# Designing a minibinder against phosphatase NudJ

This site on phosphatase NudJ from Rhodobacterales poses a mixed chemical problem: a binder must cover greasy side chains, satisfy exposed strand backbone and accommodate charges of both signs. All structures and binding outcomes here are computed, not measured.

Target sequence: MTSRHSAFLDVIRVTARAVIWRDGKLLVQVKRAADGRIYLGLPGGRLEPGETLADAACREAWEETGARVTAPELVRVAEIYKSRPEGLRHQVEHLFVCHVDDTYVPQMGKQPDSKQIGVRWADPVTEAALFDPPYAALLSDKTAGMYQGVIQDETA

Starting minibinder: MARKLSLEEIIEILIFYAEYVEENGGYASPADNQFLQEVLDTGREFDSFEEYRAAADEYRRAHQ

Predicted starting complex, target first:
């Protein structure tokens, strides 16, 4: 795949995601697209000035799902080329396995993502096709390496 | 007993859930999320949105 530099927006987004497991399932956001399509995301978002990537993953988990997480460990780095009305957006995703207390119950955080309608545990094997971006495959294969390259390419 | 849902069955349930959430303020309450999780874990199916709504409303009343 060949990216055209002039079509990409000037800013490359650095993002962090929280990967939270319970009983073989992932904590996910349930999201609804403008056209009504239902999809799943991981809690996360853009790195803020002055925080580490691990801090960002923990902050986003709290903001979006109310989860207080500990021991973030980087497990995957991946890239996304996303088509937007204003141009192509290049994101570098950093996925951190994080842990929540056994008493945590899935819930909407106080600052949910704009498309987020709910929070739940999802089976990443059965529901892999619902993840957008397609994080589930990266996390189900324990032999996968740290750097995964471009996992979603909307430039074509 | 609990049964394993296919992806298509999960999507149908999620569509009902999304419609229910839309009717009830646009964001799921804790009870709404807990009900959905229970439905998915047990493999419960609904013939219509009206059946889903009735069950979800009952769950809300029981789990204030």
């Amino acid at each position: 795949m060949t990216s055209r530099h002039s079509a990409f927006l000037d800013v490359i987004r650095v993002t962090a995601r929280a990967v939270i497991w319970r009983d073989g399932k992932l904590l996910v956001q349930v999201k609804r697209a403008a056209d009504g399509r239902i999809y799943l995301g991981l809690p996360g978002g853009r790195l803020e000035p002055g925080e580490t990537l691990a801090d960002a993953a923990c902050r986003e988990a709290w903001e979006e799902t109310g989860a207080r997480v500990t021991a973030p460990e980087l497990v995957r780095v991946a890239e996304i080329y996303k088509s937007r009305p204003e141009g192509l957006r290049h994101q570098v995703e950093h996925l951190f396995v994080c842990h929540v207390d056994d008493t945590y119950v899935p819930q909407m955080g106080k600052q949910p993502d704009s498309k987020q309608i709910g929070v739940r545990w999802a089976d990443p094997v059965t529901e892999a096709a619902l993840f957008d971006p397609p994080y589930a495959a990266l996390l189900s294969d324990k032999t996968a390496g740290m750097y995964q390259g471009v996992i979603q390419d909307e430039t074509a | 007993m609990a049964r394993k849902l296919s992806l298509e069955e999960i999507i149908e349930i999620l569509i009902f859930y999304a419609e229910y959430v839309e009717e009830n303020g646009g964001y799921a309450s804790p009870a709404d999320n807990q009900f959905l999780q229970e439905v998915l874990d047990t493999g419960r199916e609904f013939d219509s949105f009206e059946e889903y709504r009735a069950a979800a409303d009952e769950y809300r009343r029981a789990h204030q």

The binder meets the target with two helices and the loop between them. Each mutant is compared with the reference, the best design so far, and every replacement is in the binder.

## Ala30 and Asp33

Q: Do alanine in place of Pro30 and aspartate in place of Asn33 weaken binding?

A: No, they are predicted to strengthen it, and this mutant becomes the reference. In the second helix, Asp33 keeps the hydrogen bond to target Val119's backbone and adds packing against Gly118 and Val119. Position 30 has no steady contact either way, though alanine may suit the helix better. Neither replacement can take sole credit.

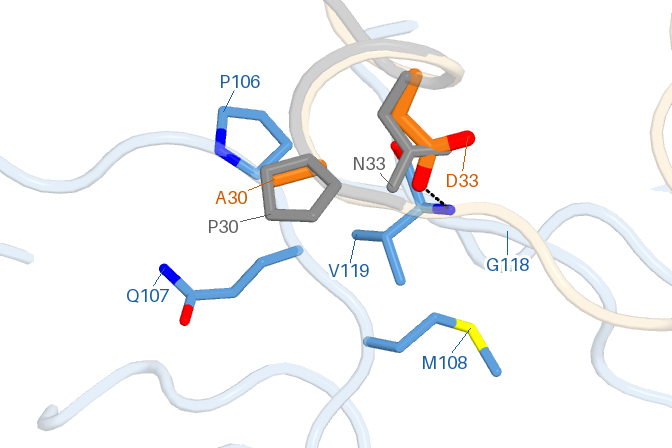
Ala30 and Asp33 near target Gly118 and Val119, with old side chains gray, new ones orange and target residues blue. Only one of the repeated predictions is pictured each time, with dashes for its possible hydrogen bonds; the description keeps to bonds found in a majority of the models.

## Arg22

Q: Does arginine in place of Glu22 leave binding intact?

A: No, it greatly impairs predicted binding. This first-helix glutamate forms a salt bridge with target Arg32, whereas arginine finds no steady partner, plausibly because like charges repel. Packing against target Val105 and Val119 also disappears.

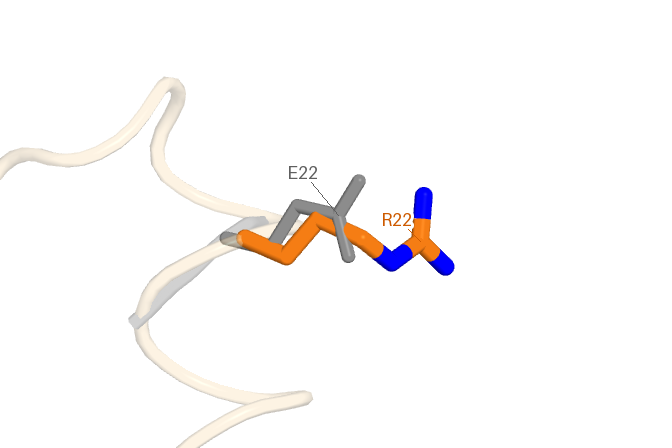
Arg22 in place of Glu22, with the old binder laid onto the new pose.

## Phe27 and Glu34

Q: Should the mutant with phenylalanine in place of Tyr27 and glutamate in place of Gln34 bind worse than the reference?

A: Yes, it is expected to. The loop's ring still rests on target Met108, but in the second helix Glu34 only grazes target Val105, where glutamine packs. Either a charge beside that greasy residue or the missing hydroxyl could be responsible.

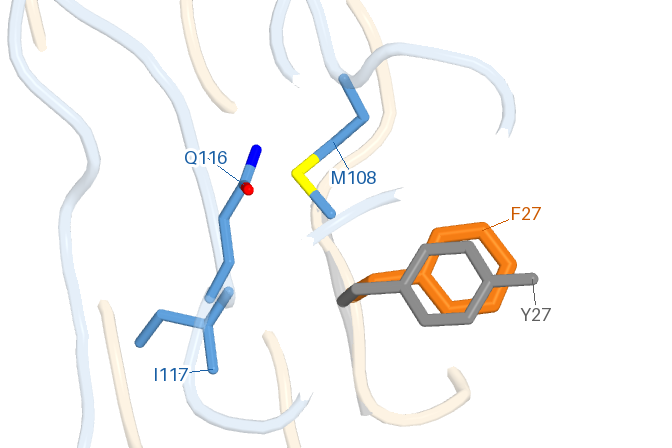
Phe27 in place of Tyr27, near target Met108.

## Asn33 and Phe36

Q: Would asparagine in place of Asp33 and phenylalanine in place of Leu36 tighten or loosen the grip?

A: Loosen it greatly, by prediction. Position 33 loses its hydrogen bond to target Val119 and merely brushes the surface. Phe36 lies against target Arg120 as leucine does, but its bulk may shift the second helix.

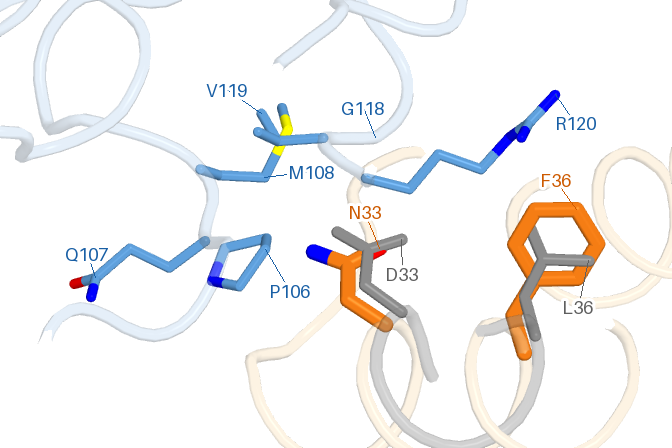
Asn33 and Phe36 near target Gly118, Val119 and Arg120.

## Phe26 and Ile41

Q: Plainly, do phenylalanine in place of Gly26 and isoleucine in place of Asp41 help or harm?

A: They harm predicted binding severely, leaving no reliable bound arrangement. Isoleucine cannot reproduce the second helix's salt bridge from Asp41 to target Lys25. Gly26 hardly meets the target, but the loop may need its flexibility.

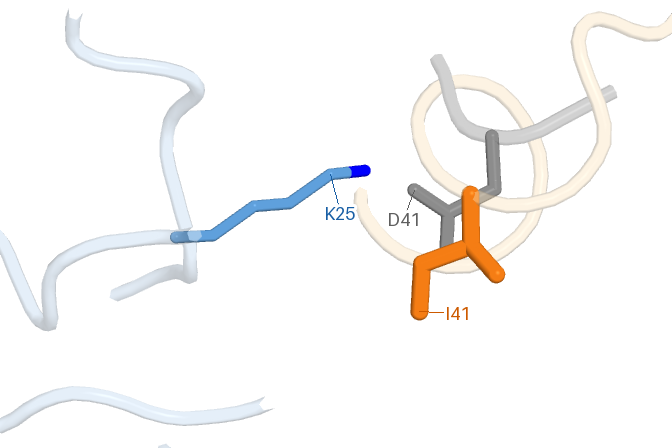
Ile41 in place of Asp41 near target Lys25, laid onto the reference pose.

## Lys10

Q: Does lysine in place of Ile10 weaken binding?

A: Yes, sharply, in the model. Lysine keeps the first helix's packing against target Glu127 while adding a salt bridge to it and a hydrogen bond to target Thr126. These contacts do not explain the loss; perhaps isoleucine's hydrophobic bulk supports the binder's fold.

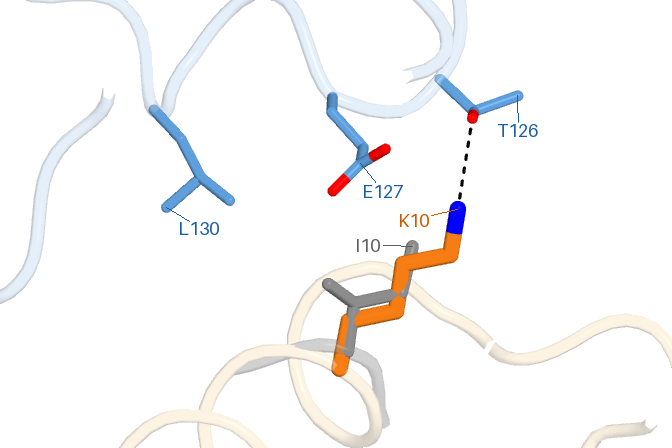
Lys10 in place of Ile10, beside target Thr126 and Glu127.

## Arg10 and Trp41

Q: Do arginine in place of Ile10 and tryptophan in place of Asp41 leave binding intact?

A: No, predicted binding deteriorates badly, and the binder's placement is uncertain. Position 10 again trades a hydrophobic side chain for a charged one, while tryptophan offers no charge to target Lys25. Either could matter.

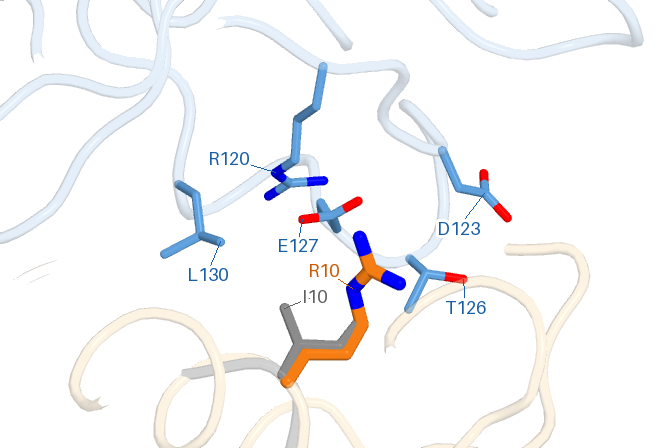
Arg10 in place of Ile10 near target Glu127 and Leu130, laid onto the reference pose.

## Phe17 and Ser28

Q: Should the mutant with phenylalanine in place of Tyr17 and serine in place of Ala28 bind worse than the reference?

A: No, it is predicted to bind better and becomes the reference. In the first helix, Phe17 gives up tyrosine's hydrogen bond to target Ile117's backbone, keeps packing on Val30 and Ile117, and also reaches Gly118. In the loop, Ser28 retains the backbone-to-backbone bond with Ile117 and adds a side-chain bond to that backbone. Serine may take over tyrosine's polar job, though their separate contributions are unknown.

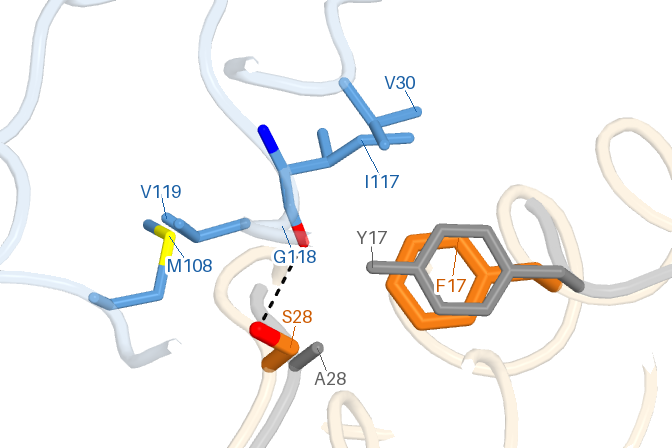
Phe17 and Ser28 near target Val30, Ile117 and Gly118.

## Asp22

Q: Would aspartate in place of Glu22 tighten or loosen the grip?

A: Loosen it drastically, by prediction, with no dependable pose. The charge is unchanged, so the shorter side chain may fail to reach target Arg32. Aspartate is also a poorer helix former.

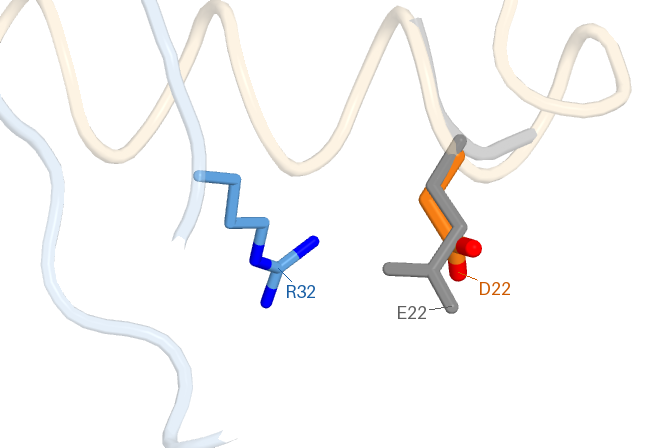
Asp22 in place of Glu22 near target Arg32, laid onto the reference pose.

## Ile18 and His36

Q: Do isoleucine in place of Ala18 and histidine in place of Leu36 help or harm?

A: They do great harm to modelled binding, and no convincing complex emerges. Ala18, in the first helix, skims target Arg32, Ile38 and Ile117, where a branched side chain may fit poorly. Histidine may be a poor substitute for leucine against target Arg120.

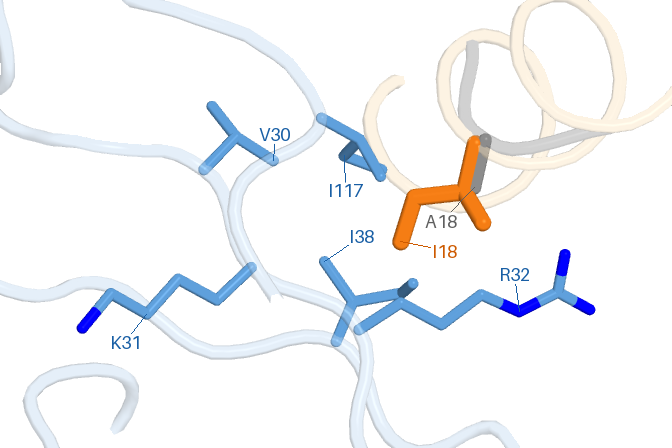
Ile18 in place of Ala18 near target Arg32, Ile38 and Ile117, laid onto the reference pose.

## Asn33

Q: Does asparagine in place of Asp33, on its own, weaken binding?

A: No, it strengthens predicted binding, and this mutant becomes the reference. The restored asparagine loses packing on target Val119 but still bonds to its backbone and packs on Gly118. A neutral amide may be easier to bury than a charge. In hindsight, Ala30 may explain the earlier gain and Phe36 the earlier loss, although the reference has since changed.

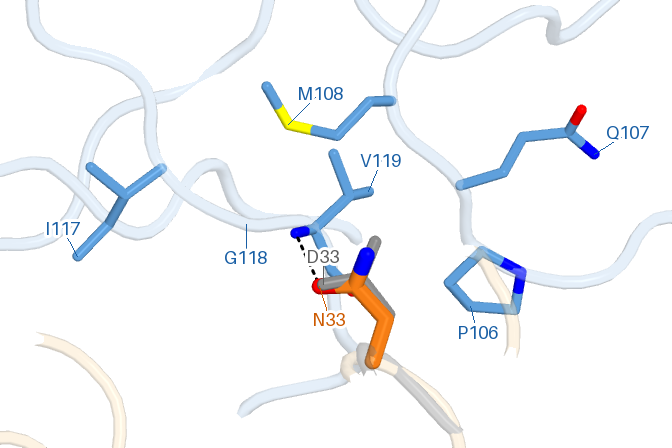
Asn33 in place of Asp33, near target Gly118 and Val119.

## Ala36 and Asn41

Q: Do alanine in place of Leu36 and asparagine in place of Asp41 leave binding intact?

A: No, it is predicted to suffer heavily, with no trustworthy pose. Alanine offers little surface to target Arg120, and neutral asparagine cannot form a salt bridge with target Lys25. Both may contribute.

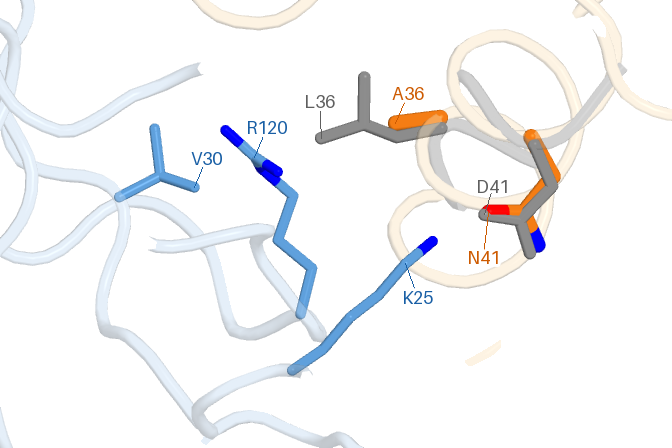
Ala36 and Asn41 near target Arg120 and Lys25, laid onto the reference pose.

## Val14

Q: Should the mutant with valine in place of Leu14 bind worse than the reference?

A: No, it is expected to bind about as well, and Leu14 stays. Both side chains pack from the first helix onto target Ile38, suggesting that a smaller hydrophobic group suffices.

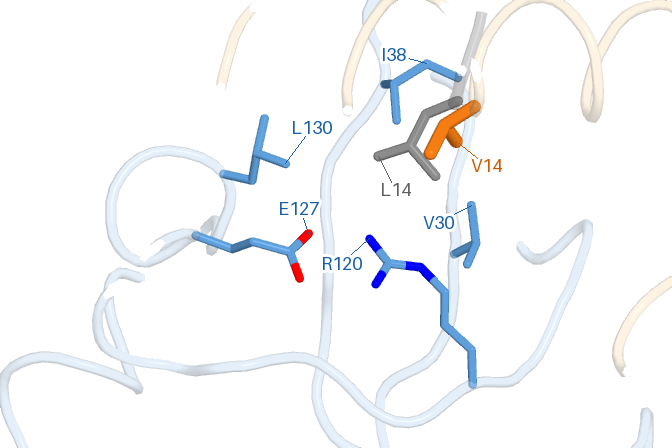
Val14 in place of Leu14, near target Ile38.

## Ser26

Q: Would serine in place of Gly26 tighten or loosen the grip?

A: Loosen it greatly, according to the model, which cannot place the binder confidently. Glycine's faint contacts with target Gln116 and Ile117 hardly explain this. The loop may need a backbone shape that glycine adopts most easily.

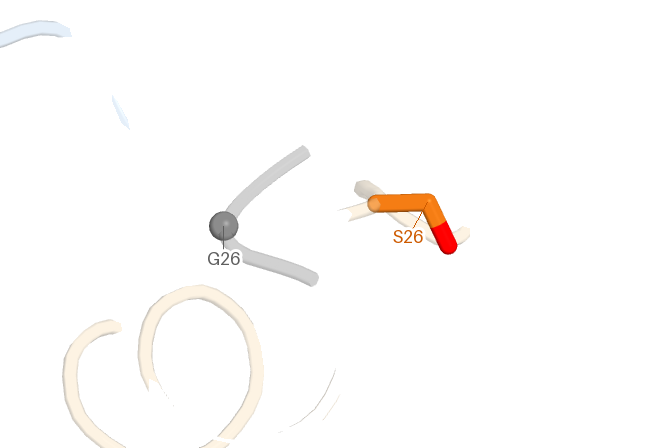
Ser26 in place of Gly26, laid onto the reference pose.

## Trp27 and Tyr41

Q: Do tryptophan in place of Tyr27 and tyrosine in place of Asp41 help or harm?

A: They harm computed binding badly, leaving the pose unresolved. Tyr27 now packs on target Met108 and Pro112 and hydrogen-bonds to the backbone of Met108 and Gly109, an arrangement tryptophan is unlikely to copy. The charge facing target Lys25 also goes, so the blame cannot be assigned.

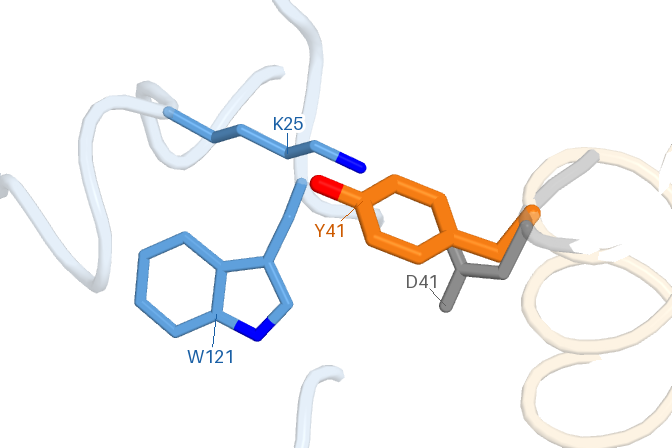
Tyr41 in place of Asp41 near target Lys25 and Trp121, laid onto the reference pose.

## Asp18

Q: Does aspartate in place of Ala18 weaken binding?

A: No, predicted binding looks unaffected, and Ala18 stays. Alanine packs on target Arg32; aspartate adds a salt bridge there and packing on target Ile38 and Ile117. Binder Glu22 gains packing on Arg32, while Tyr27 loses it on target Pro112. That loss, or the cost of burying a charge, may cancel the gains.

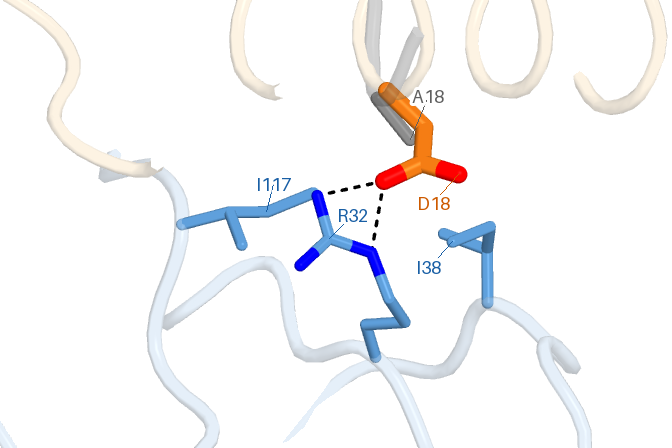
Asp18 in place of Ala18, near target Arg32, Ile38 and Ile117.

## Leu18 and Asn41

Q: Do leucine in place of Ala18 and asparagine in place of Asp41 leave binding intact?

A: No, predicted binding is far poorer, without a reliable pose. Leucine may crowd target Arg32, but losing the salt bridge to target Lys25 could equally be responsible.

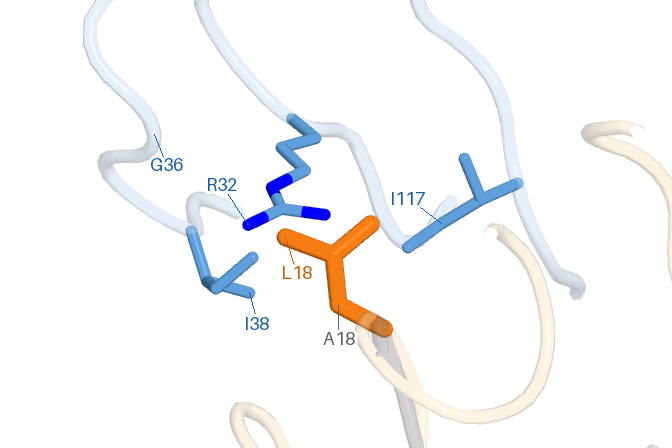
Leu18 in place of Ala18 near target Arg32 and Ile38, laid onto the reference pose.

## What this target wants

The best design carries phenylalanine in place of Tyr17, serine in place of Ala28 and alanine in place of Pro30, with Asn33 restored. It has a confidently modelled interface and is predicted to bind far better than the start.

Final sequence: MARKLSLEEIIEILIFFAEYVEENGGYSSAADNQFLQEVLDTGREFDSFEEYRAAADEYRRAHQ

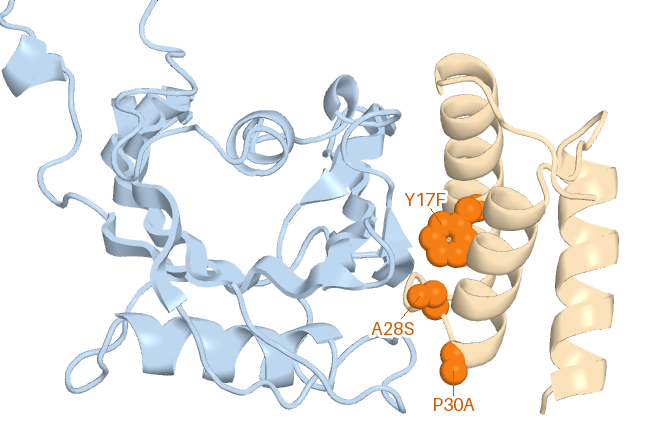
The final complex, with the target pale blue, the binder pale orange and side chains that differ from the start as orange spheres.

The predictions favor hydrophobic residues along the first helix: Ile10, leucine or valine at 14, and Phe17 over target Val30, Ile117 and Gly118. They favor polar groups facing target backbone, with Tyr27 at Met108 and Gly109, Ser28 at Ile117 and Asn33 at Val119. Binder Glu22 and Asp41 pair with target Arg32 and Lys25, and binder Leu36 covers target Arg120. Untested contacts include binder Leu7 and Ile11 on target Leu130, and binder Gln37 on target Trp121.

The predictions argue against lysine at 10, reversing or shortening Glu22, and replacing Gly26. Changing Tyr27, Gln34, Leu36 or Asp41, or putting a large hydrophobic residue at 18, also looks risky, though that evidence comes only from paired replacements.